# Tuning a nanobody against a Thiobacillus DUF3077 protein

The target is a DUF3077 domain-containing protein from an unclassified Thiobacillus, possibly just one domain of it.

Target sequence: MAESNSTQHQSNDRTINFAAPAGPFYRLHDDVTIADIHDQLGARIAQLHAMLCMVTGEGIESFSSWSTEVQGDYLWTCSMMAAECKELMNHV

Starting nanobody, numbered sequentially along the chain: QVQLQESGGGLVQPGGSLRLSCAASGRLSSSYLNSWFRQAPGKEREFVATAFWSSGLTFYADSVQGRFTVSRDNAKNTVYLQMNSLKPEDTAVYYCAITQPTDDGKGKTYWGQGTQVTVSS

In silico complex, binder last:
């Protein structure tokens, strides 16, 4: 039985963890608001979109000229940005 | 519309250094990708370096890793390729490219006319 007038979310966890155990994570500053998180989410989506735009259209020639390792690192970075966006959405 | 002007090429001895500049005129997106390519006579154009400035990502061809560095000056709308420890194999026409998003969500690439780099004793 929960207490009658509050369901306390146990996630006062201010850690944004989106690729454990091998990937990046960070902790939100104590003074960060939901509006700040929303702004960060928007910025990451814009960065992810731009990265994908850069390797489509005329950018595909560049991508095709990169080594397999560079191609992989680039796409892994895009994947981690997407994972970060998913985790940030849980905090807005 | 974006136009690119490369400069800084020239003749240099093996082991020397050059800094290539690529000045952009026109409006750059807040997010763009700067790439450098080179083409030696009789060879296909090859990738040298790329930077995606908004995320701080840079990538280099294996042949230039540790010798070449990309950088930029936003106030001047200019990107740079610092080339150190130059070798005769680096002799080529170097091209600056900038790719930025268009309204259809794809990249549009703008090219400079190239600058000659010659490494010879």
């Amino acid at each position: 039985m929960a207490e009658s007038n509050s369901t306390q979310h146990q996630s006062n966890d201010r850690t944004i963890n989106f690729a454990a155990p091998a990937g990046p994570f960070y902790r939100l500053h104590d003074d960060v608001t939901i509006a700040d998180i929303h702004d960060q989410l928007g910025a990451r989506i814009a960065q992810l979109h731009a990265m994908l735009c850069m390797v489509t259209g005329e950018g595909i020639e560049s991508f095709s000229s990169w080594s397999t390792e560079v191609q992989g690192d680039y796409l892994w970075t895009c994947s981690m940005m997407a994972a970060e966006c998913k985790e940030l959405m849980n905090h807005v | 519309q974006v136009q690119l002007q490369e400069s800084g090429g020239g003749l240099v001895q093996p082991g020397g250094s050059l800094r290539l500049s690529c000045a952009a005129s026109g409006r750059l997106s807040s997010s763009y990708l700067n790439s450098w390519f080179r083409q030696a006579p009789g060879k296909e154009r090859e990738f040298v370096a790329t930077a995606f400035w908004s995320s701080g990502l840079t990538f280099y061809a294996d042949s230039v890793q540790g010798r070449f560095t990309v950088s930029r000056d936003n106030a001047k709308n200019t990107v740079y390729l610092q080339m150190n420890s130059l070798k005769p194999e680096d002799t080529a026409v170097y091209y600056c490219a900038i790719t930025q998003p268009t309204d259809d969500g794809k990249g549009k690439t703008y090219w400079g006319q190239g600058t000659q780099v010659t490494v010879s004793s």

Every structure and binding change here is a computer prediction, with nothing measured in the lab.

## Step 1: T50W + F52W + P101M

Binder T50 and F52 in CDR2 become tryptophans, and P101 in CDR3 becomes methionine. Their original contacts are unknown, since the model cannot reliably place the starting nanobody on the target.

From what the model says, the trio likely diminishes binding. The placement stays uncertain, so contacts offer no explanation, and no single mutation can be blamed. The starting design remains the parent, the best design so far and the base for the next step.

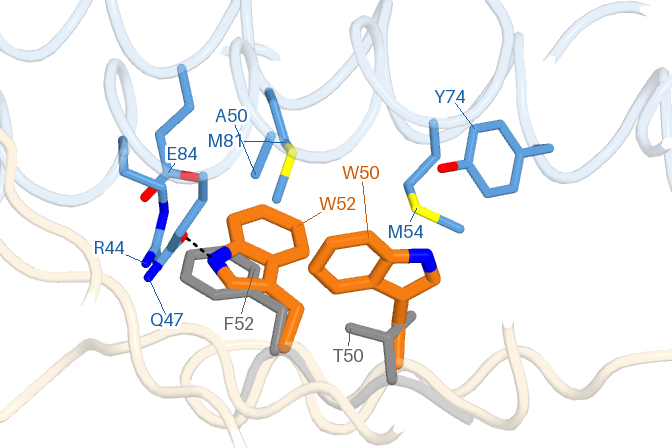
F52W and T50W near target A50, M54 and Y74, with the old binder laid onto the new pose, old side chains in gray, new ones in orange and target residues in blue. In every panel, a dashed line is a polar contact in that particular model; the description keeps to bonds found in a majority of the models.

## Step 2: S55M

Binder S55 is a small polar residue in CDR2, also without known contacts.

Assuming the binder acquires S55M, the complex is predicted to be more stable. A well-defined pose appears, with the methionine resting against target Q47, M51 and M81. A long, flexible, nonpolar side chain suits a methionine-rich helical surface and may give the loop an anchor that serine could not. This variant becomes the parent.

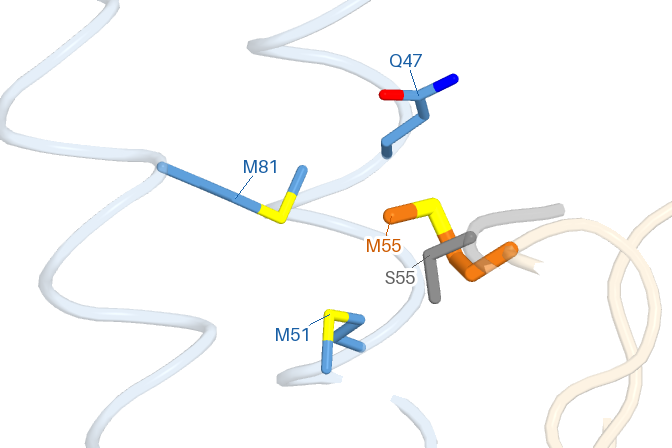
S55M with target Q47, M51 and M81.

## Step 3: K106P

Binder K106, in CDR3, lies against a target loop at T56 and G57.

For the K106P variant, predicted binding deteriorates. Proline only grazes target C53, T56 and G57, and two CDR2 contacts disappear: binder F52 with target A50, and binder M55 with target M51. Proline's ring restricts the backbone, which may keep CDR3 from following the target loop. The lysine stays.

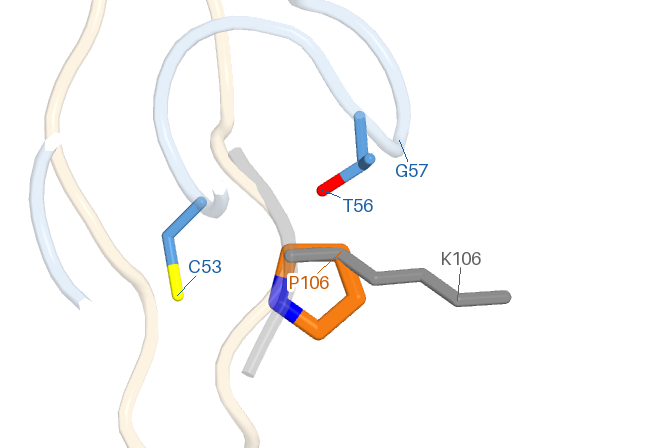
K106P with target C53, T56 and G57.

## Step 4: L57G

This mutation removes the side chain of binder L57, a CDR2 residue touching target M51.

With L57G, computed affinity is roughly maintained. Glycine makes no lasting contact, and binder F52 loses target A50 and M54, while binder P101 picks up A50. The leucine's contact seems dispensable, perhaps because the interface can shift to compensate. The parent is unchanged.

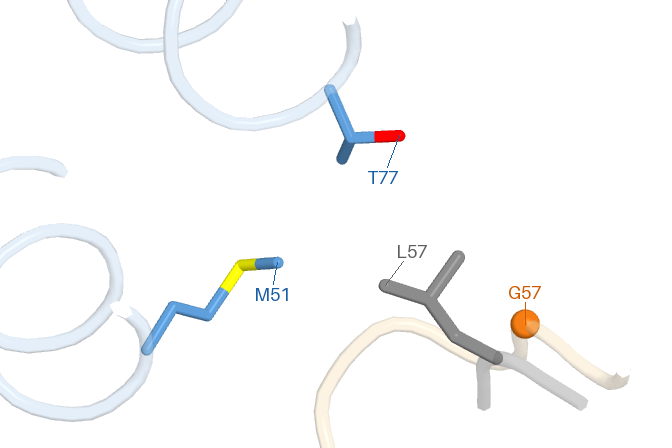
L57G with target M51 and T77.

## Step 5: K106D

Here binder K106, beside target T56 and G57, has its charge reversed.

In the model, K106D neither helps nor hurts binding appreciably. Aspartate keeps both contacts. Taken with the proline result, this suggests that backbone shape matters more than charge at this position. The mutation is not carried forward.

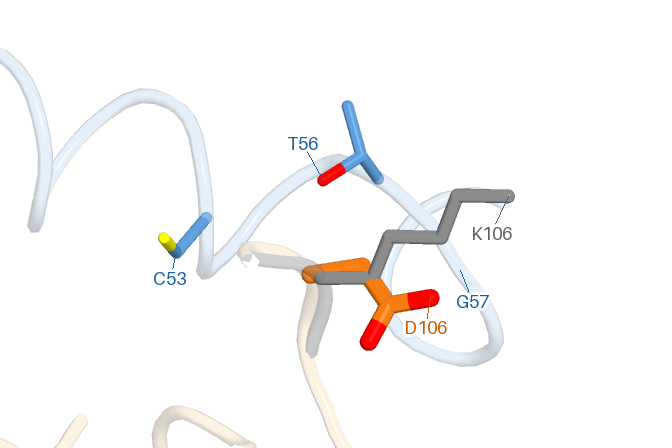
K106D with target C53, T56 and G57.

## Step 6: S31I

Binder S31, in CDR1, only brushes target A50 and M54.

The model indicates that S31I likely has little effect on binding. Isoleucine settles against target Q47 and A50, and binder P101 also reaches A50. However, binder F47, F52 and M55 lose target V70, A50 and Q47, respectively. The gains and losses may simply cancel, and the parent keeps its serine.

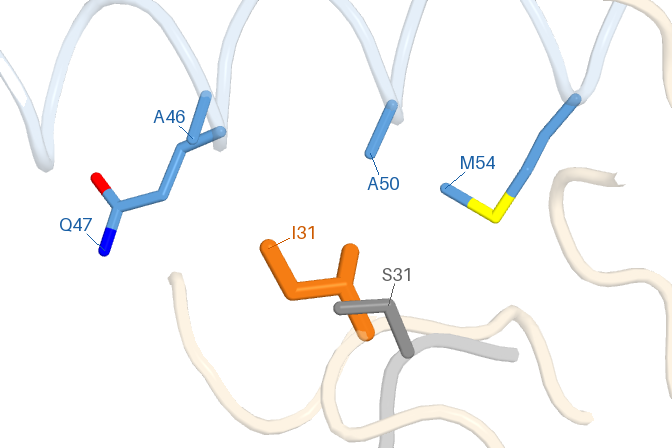
S31I with target A46, Q47, A50 and M54.

## Step 7: T99M

Binder T99, near the start of CDR3, sits against target M54.

With T99M in place, the complex is expected to be much less stable, and the model no longer finds a reliable pose. Methionine is considerably longer than threonine and lacks its branch near the backbone, so it may crowd a snug site or unsettle the base of the loop. The mutation is dropped.

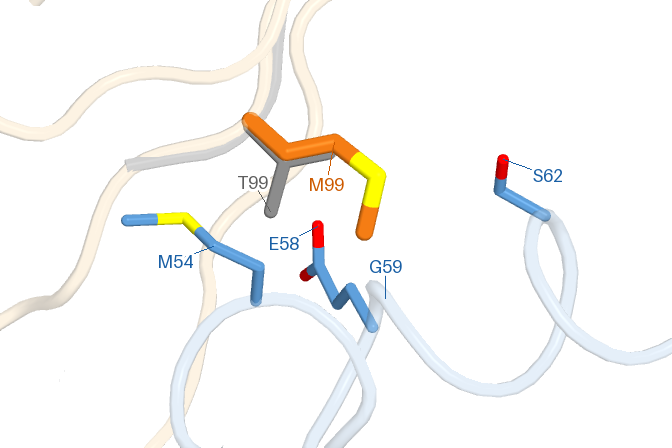
T99M near target M54, E58, G59 and S62, with the variant laid onto the parent's pose.

## Step 8: T109L

Binder T109, toward the end of CDR3, hydrogen-bonds to target E58 through its backbone.

For the T109L variant, predicted binding improves greatly. The hydrogen bond survives, and leucine adds side-chain contacts with target E58, E61 and S62. A nonpolar residue may look odd among glutamates, but their side chains have hydrocarbon stems, which leucine probably covers better than the shorter threonine. The new parent carries S55M + T109L.

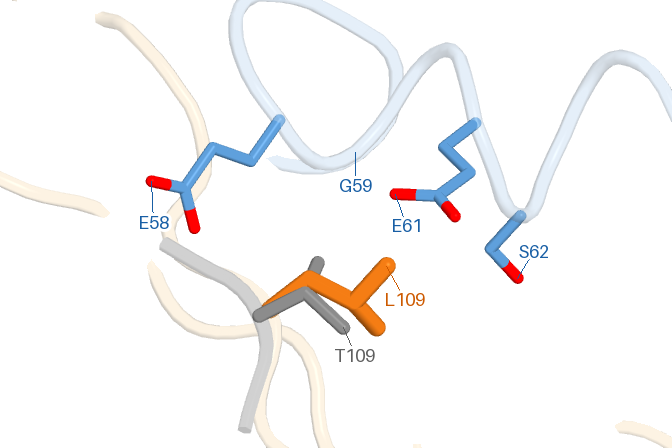
T109L with target E58, G59, E61 and S62.

## Step 9: F52Y + P101M + L109N

In the parent, binder F52 touches target M51 and M54, binder P101 touches target C53 and M54, and binder L109 covers target E58, E61 and S62.

With all three replaced, computed affinity worsens. Tyrosine keeps the phenylalanine's partners, while methionine trades target M54 for A50. Asparagine adds a hydrogen bond to the backbone of target E58 but gives up E61 and S62. Binder F37 and K108 also stop packing against target S65 and E58, respectively. Losing the leucine's coverage is a plausible cause, though this step cannot separate the mutations. None is kept.

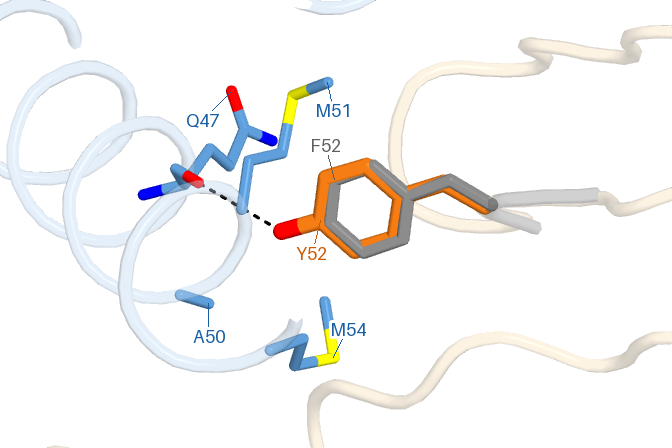
F52Y with target Q47, A50, M51 and M54.

## Step 10: S31M + S35Y + T50D

Two CDR1 serines of the binder make only glancing contacts, S31 with target A50 and M54, and S35 with target S62 and W66. Binder T50 rests against that same tryptophan.

In the model, the combination hurts binding badly, leaving no dependable pose. Tyrosine might be too bulky beside target W66, or aspartate might bury a charge against it. Neither idea is tested alone, and S31M could contribute too. The parent stands.

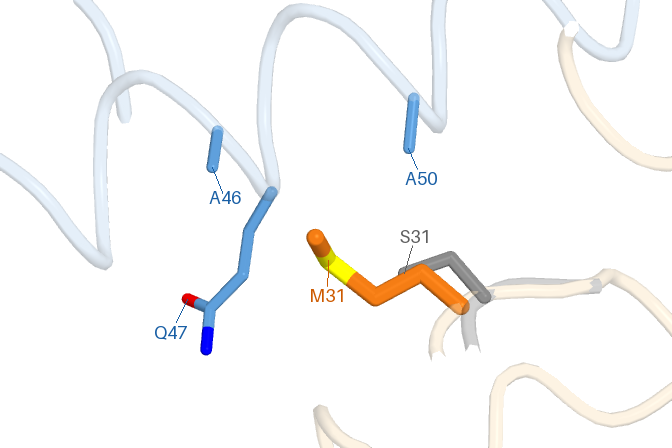
S31M with target A46, Q47 and A50.

## Step 11: Y32V

Binder Y32, in CDR1, makes slight contact with target M54.

According to the model, Y32V likely leaves binding about where it was. Valine touches M54 just as lightly, and binder F37 loses target S65 at no evident cost. The aromatic ring appears to add little to the interface. The mutation is not adopted.

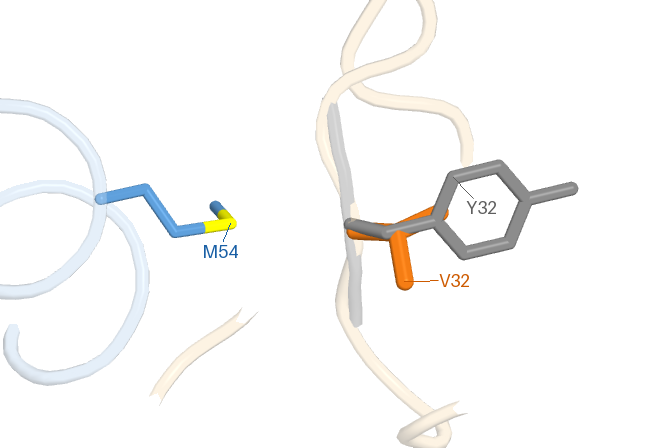
Y32V with target M54.

## Step 12: P101I

Binder P101 lies against target C53 and M54.

Assuming the binder acquires P101I, the modelled complex is about as stable as before. Isoleucine keeps both partners and adds target A50, while binder L57 reaches target T77. Further along CDR3, binder K106 loses target G57, and binder G107 loses a backbone hydrogen bond to target T56. Extra nonpolar contact may be offset by a poorer loop fit. The proline stays.

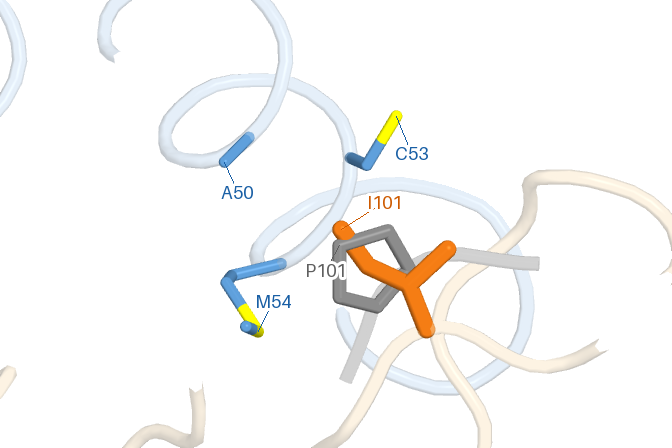
P101I with target A50, C53 and M54.

## Step 13: F59D

Binder F59, in CDR2, spans target V70, D73 and Y74 along a helix.

For the F59D variant, binding probably deteriorates in the prediction. Aspartate hydrogen-bonds to the backbone and side chain of target S67 and still touches V70, but loses D73 and Y74. The new polar bonds apparently cannot replace an aromatic ring on this patch, and a negative charge near target D73 may be unwelcome. The parent keeps F59.

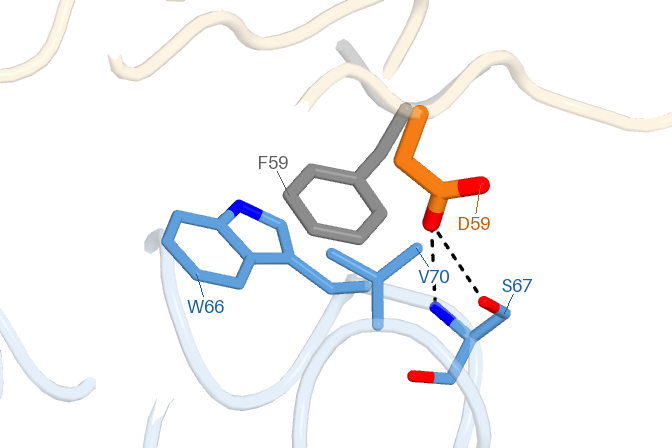
F59D with target W66, S67 and V70, with the old binder laid onto the new pose.

## Step 14: G105W

Binder G105, in CDR3, skims target H49, C53 and T56.

With G105W, predicted affinity holds about steady. Tryptophan lies against target H49 and C53, while binder P101 loses C53. There is evidently room for a large ring, but it may partly take over a neighbor's contact. The parent is unchanged.

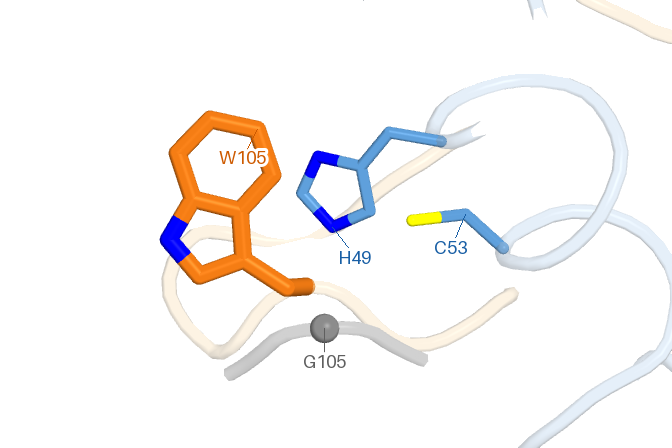
G105W with target H49 and C53.

## Step 15: Q100E

Binder Q100, also in CDR3, has only a faint contact with target M54.

Q100E makes no clear difference to modelled binding. Glutamate is nearly the same shape and keeps that faint contact, so the added charge probably sits away from anything important. The glutamine is retained.

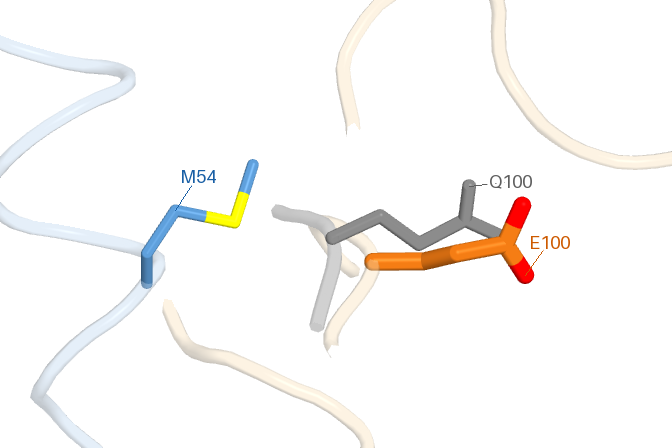
Q100E with target M54.

## Step 16: L109G

This mutation removes the side chain that binder L109 lays over target E58, E61 and S62.

From what the model says, L109G likely weakens binding. The backbone hydrogen bond to target E58 remains, but the packing is gone. Threonine, asparagine, glycine and leucine all make that bond, so leucine's advantage most likely comes from its side chain. L109 stays.

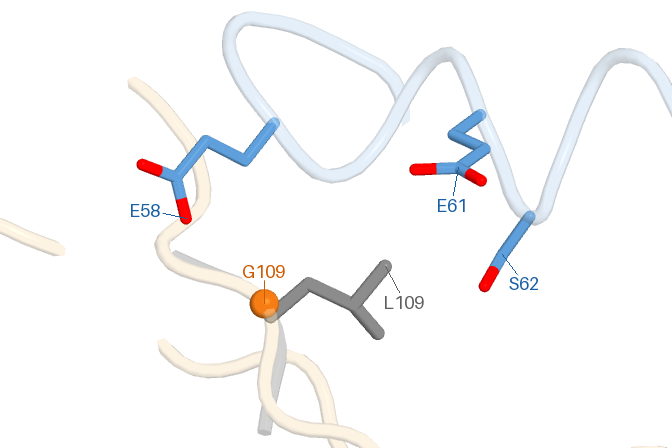
L109G with target E58, E61 and S62.

## Step 17: F52P

The ring of binder F52 contacts target M51 and M54.

With F52P, the complex is predicted to be less stable. Proline touches target M51 and Y74 but not M54, and binder M55, L57 and L109 lose target Q47, M51 and S62, respectively. Such scattered losses suggest that proline reshapes CDR2 or shifts the binder, besides removing the aromatic ring. The mutation is dropped.

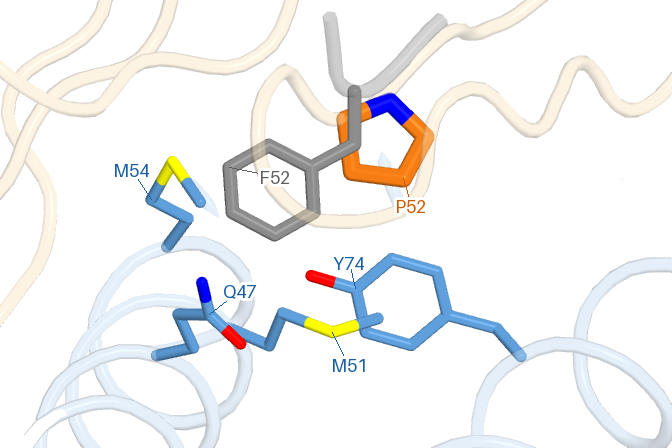
F52P with target Q47, M51, M54 and Y74.

## Step 18: S29D + W53L + F59W

Binder S29 in CDR1 and W53 in CDR2 have no consistent target contacts, while binder F59 touches target V70, D73 and Y74.

For this variant, predicted binding improves, and all three mutations are kept. Binder D29 and L53 still make no regular contact, and W59 lies against target V70 and Y74, no longer D73. A broader ring may suit this patch, in keeping with aspartate's poor showing. Still, F59W is never tested alone, and the other two could act indirectly through loop shape.

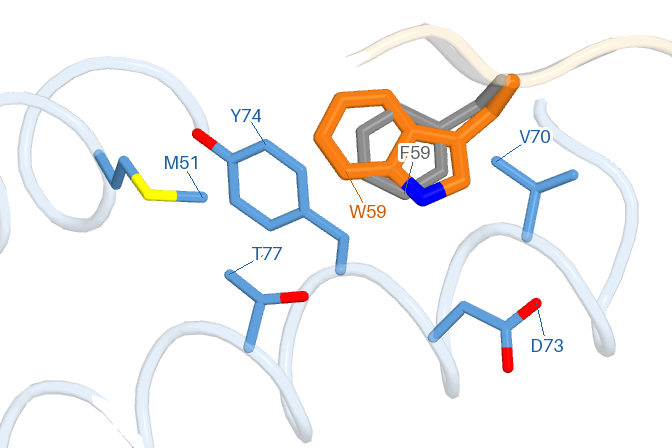
F59W with target M51, V70, D73, Y74 and T77.

## What the predictions favor

The best design overall carries S29D + W53L + S55M + F59W + T109L. It has a confidently modelled interface and is predicted to bind far better than the start.

Final sequence: QVQLQESGGGLVQPGGSLRLSCAASGRLDSSYLNSWFRQAPGKEREFVATAFLSMGLTWYADSVQGRFTVSRDNAKNTVYLQMNSLKPEDTAVYYCAITQPTDDGKGKLYWGQGTQVTVSS

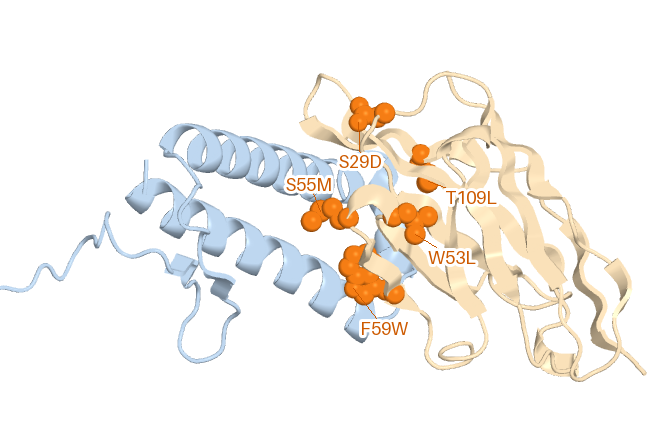
The whole final complex, with the target in pale blue, the binder in pale orange and side chains that differ from the start as orange spheres.

The predictions favor nonpolar coverage of the target's helices. The clearest cases are methionine at binder position 55, against target Q47 and M81, and leucine at 109, over target E58, E61 and S62. Aromatic rings suit binder position 52, on target M51 and M54, and position 59, on target V70 and Y74. Binder L33, F37, F47 and T50 surround target W66, though none is tested individually.

In the binder's CDR3, the model favors compact threonine over methionine at 99, beside target M54. The loop also supplies polar contacts: G107 makes backbone hydrogen bonds with target C53, T56 and E58, while K108 forms a salt bridge to E58. Binder positions 31, 32, 57, 100, 101 and 105 each tolerate a substitution without predicted gain. One untested concern is binder D62, which sits near the like charge of target E69.

The predictions argue against proline at binder positions 52 and 106, extra length at 99, aspartate at 59 and loss of the side chain at 109. Combined changes that put bulk and charge beside target W66 also fare poorly. Added contacts or hydrogen bonds alone are a weak guide here, and the model favors nonpolar packing that preserves the fit of the loops.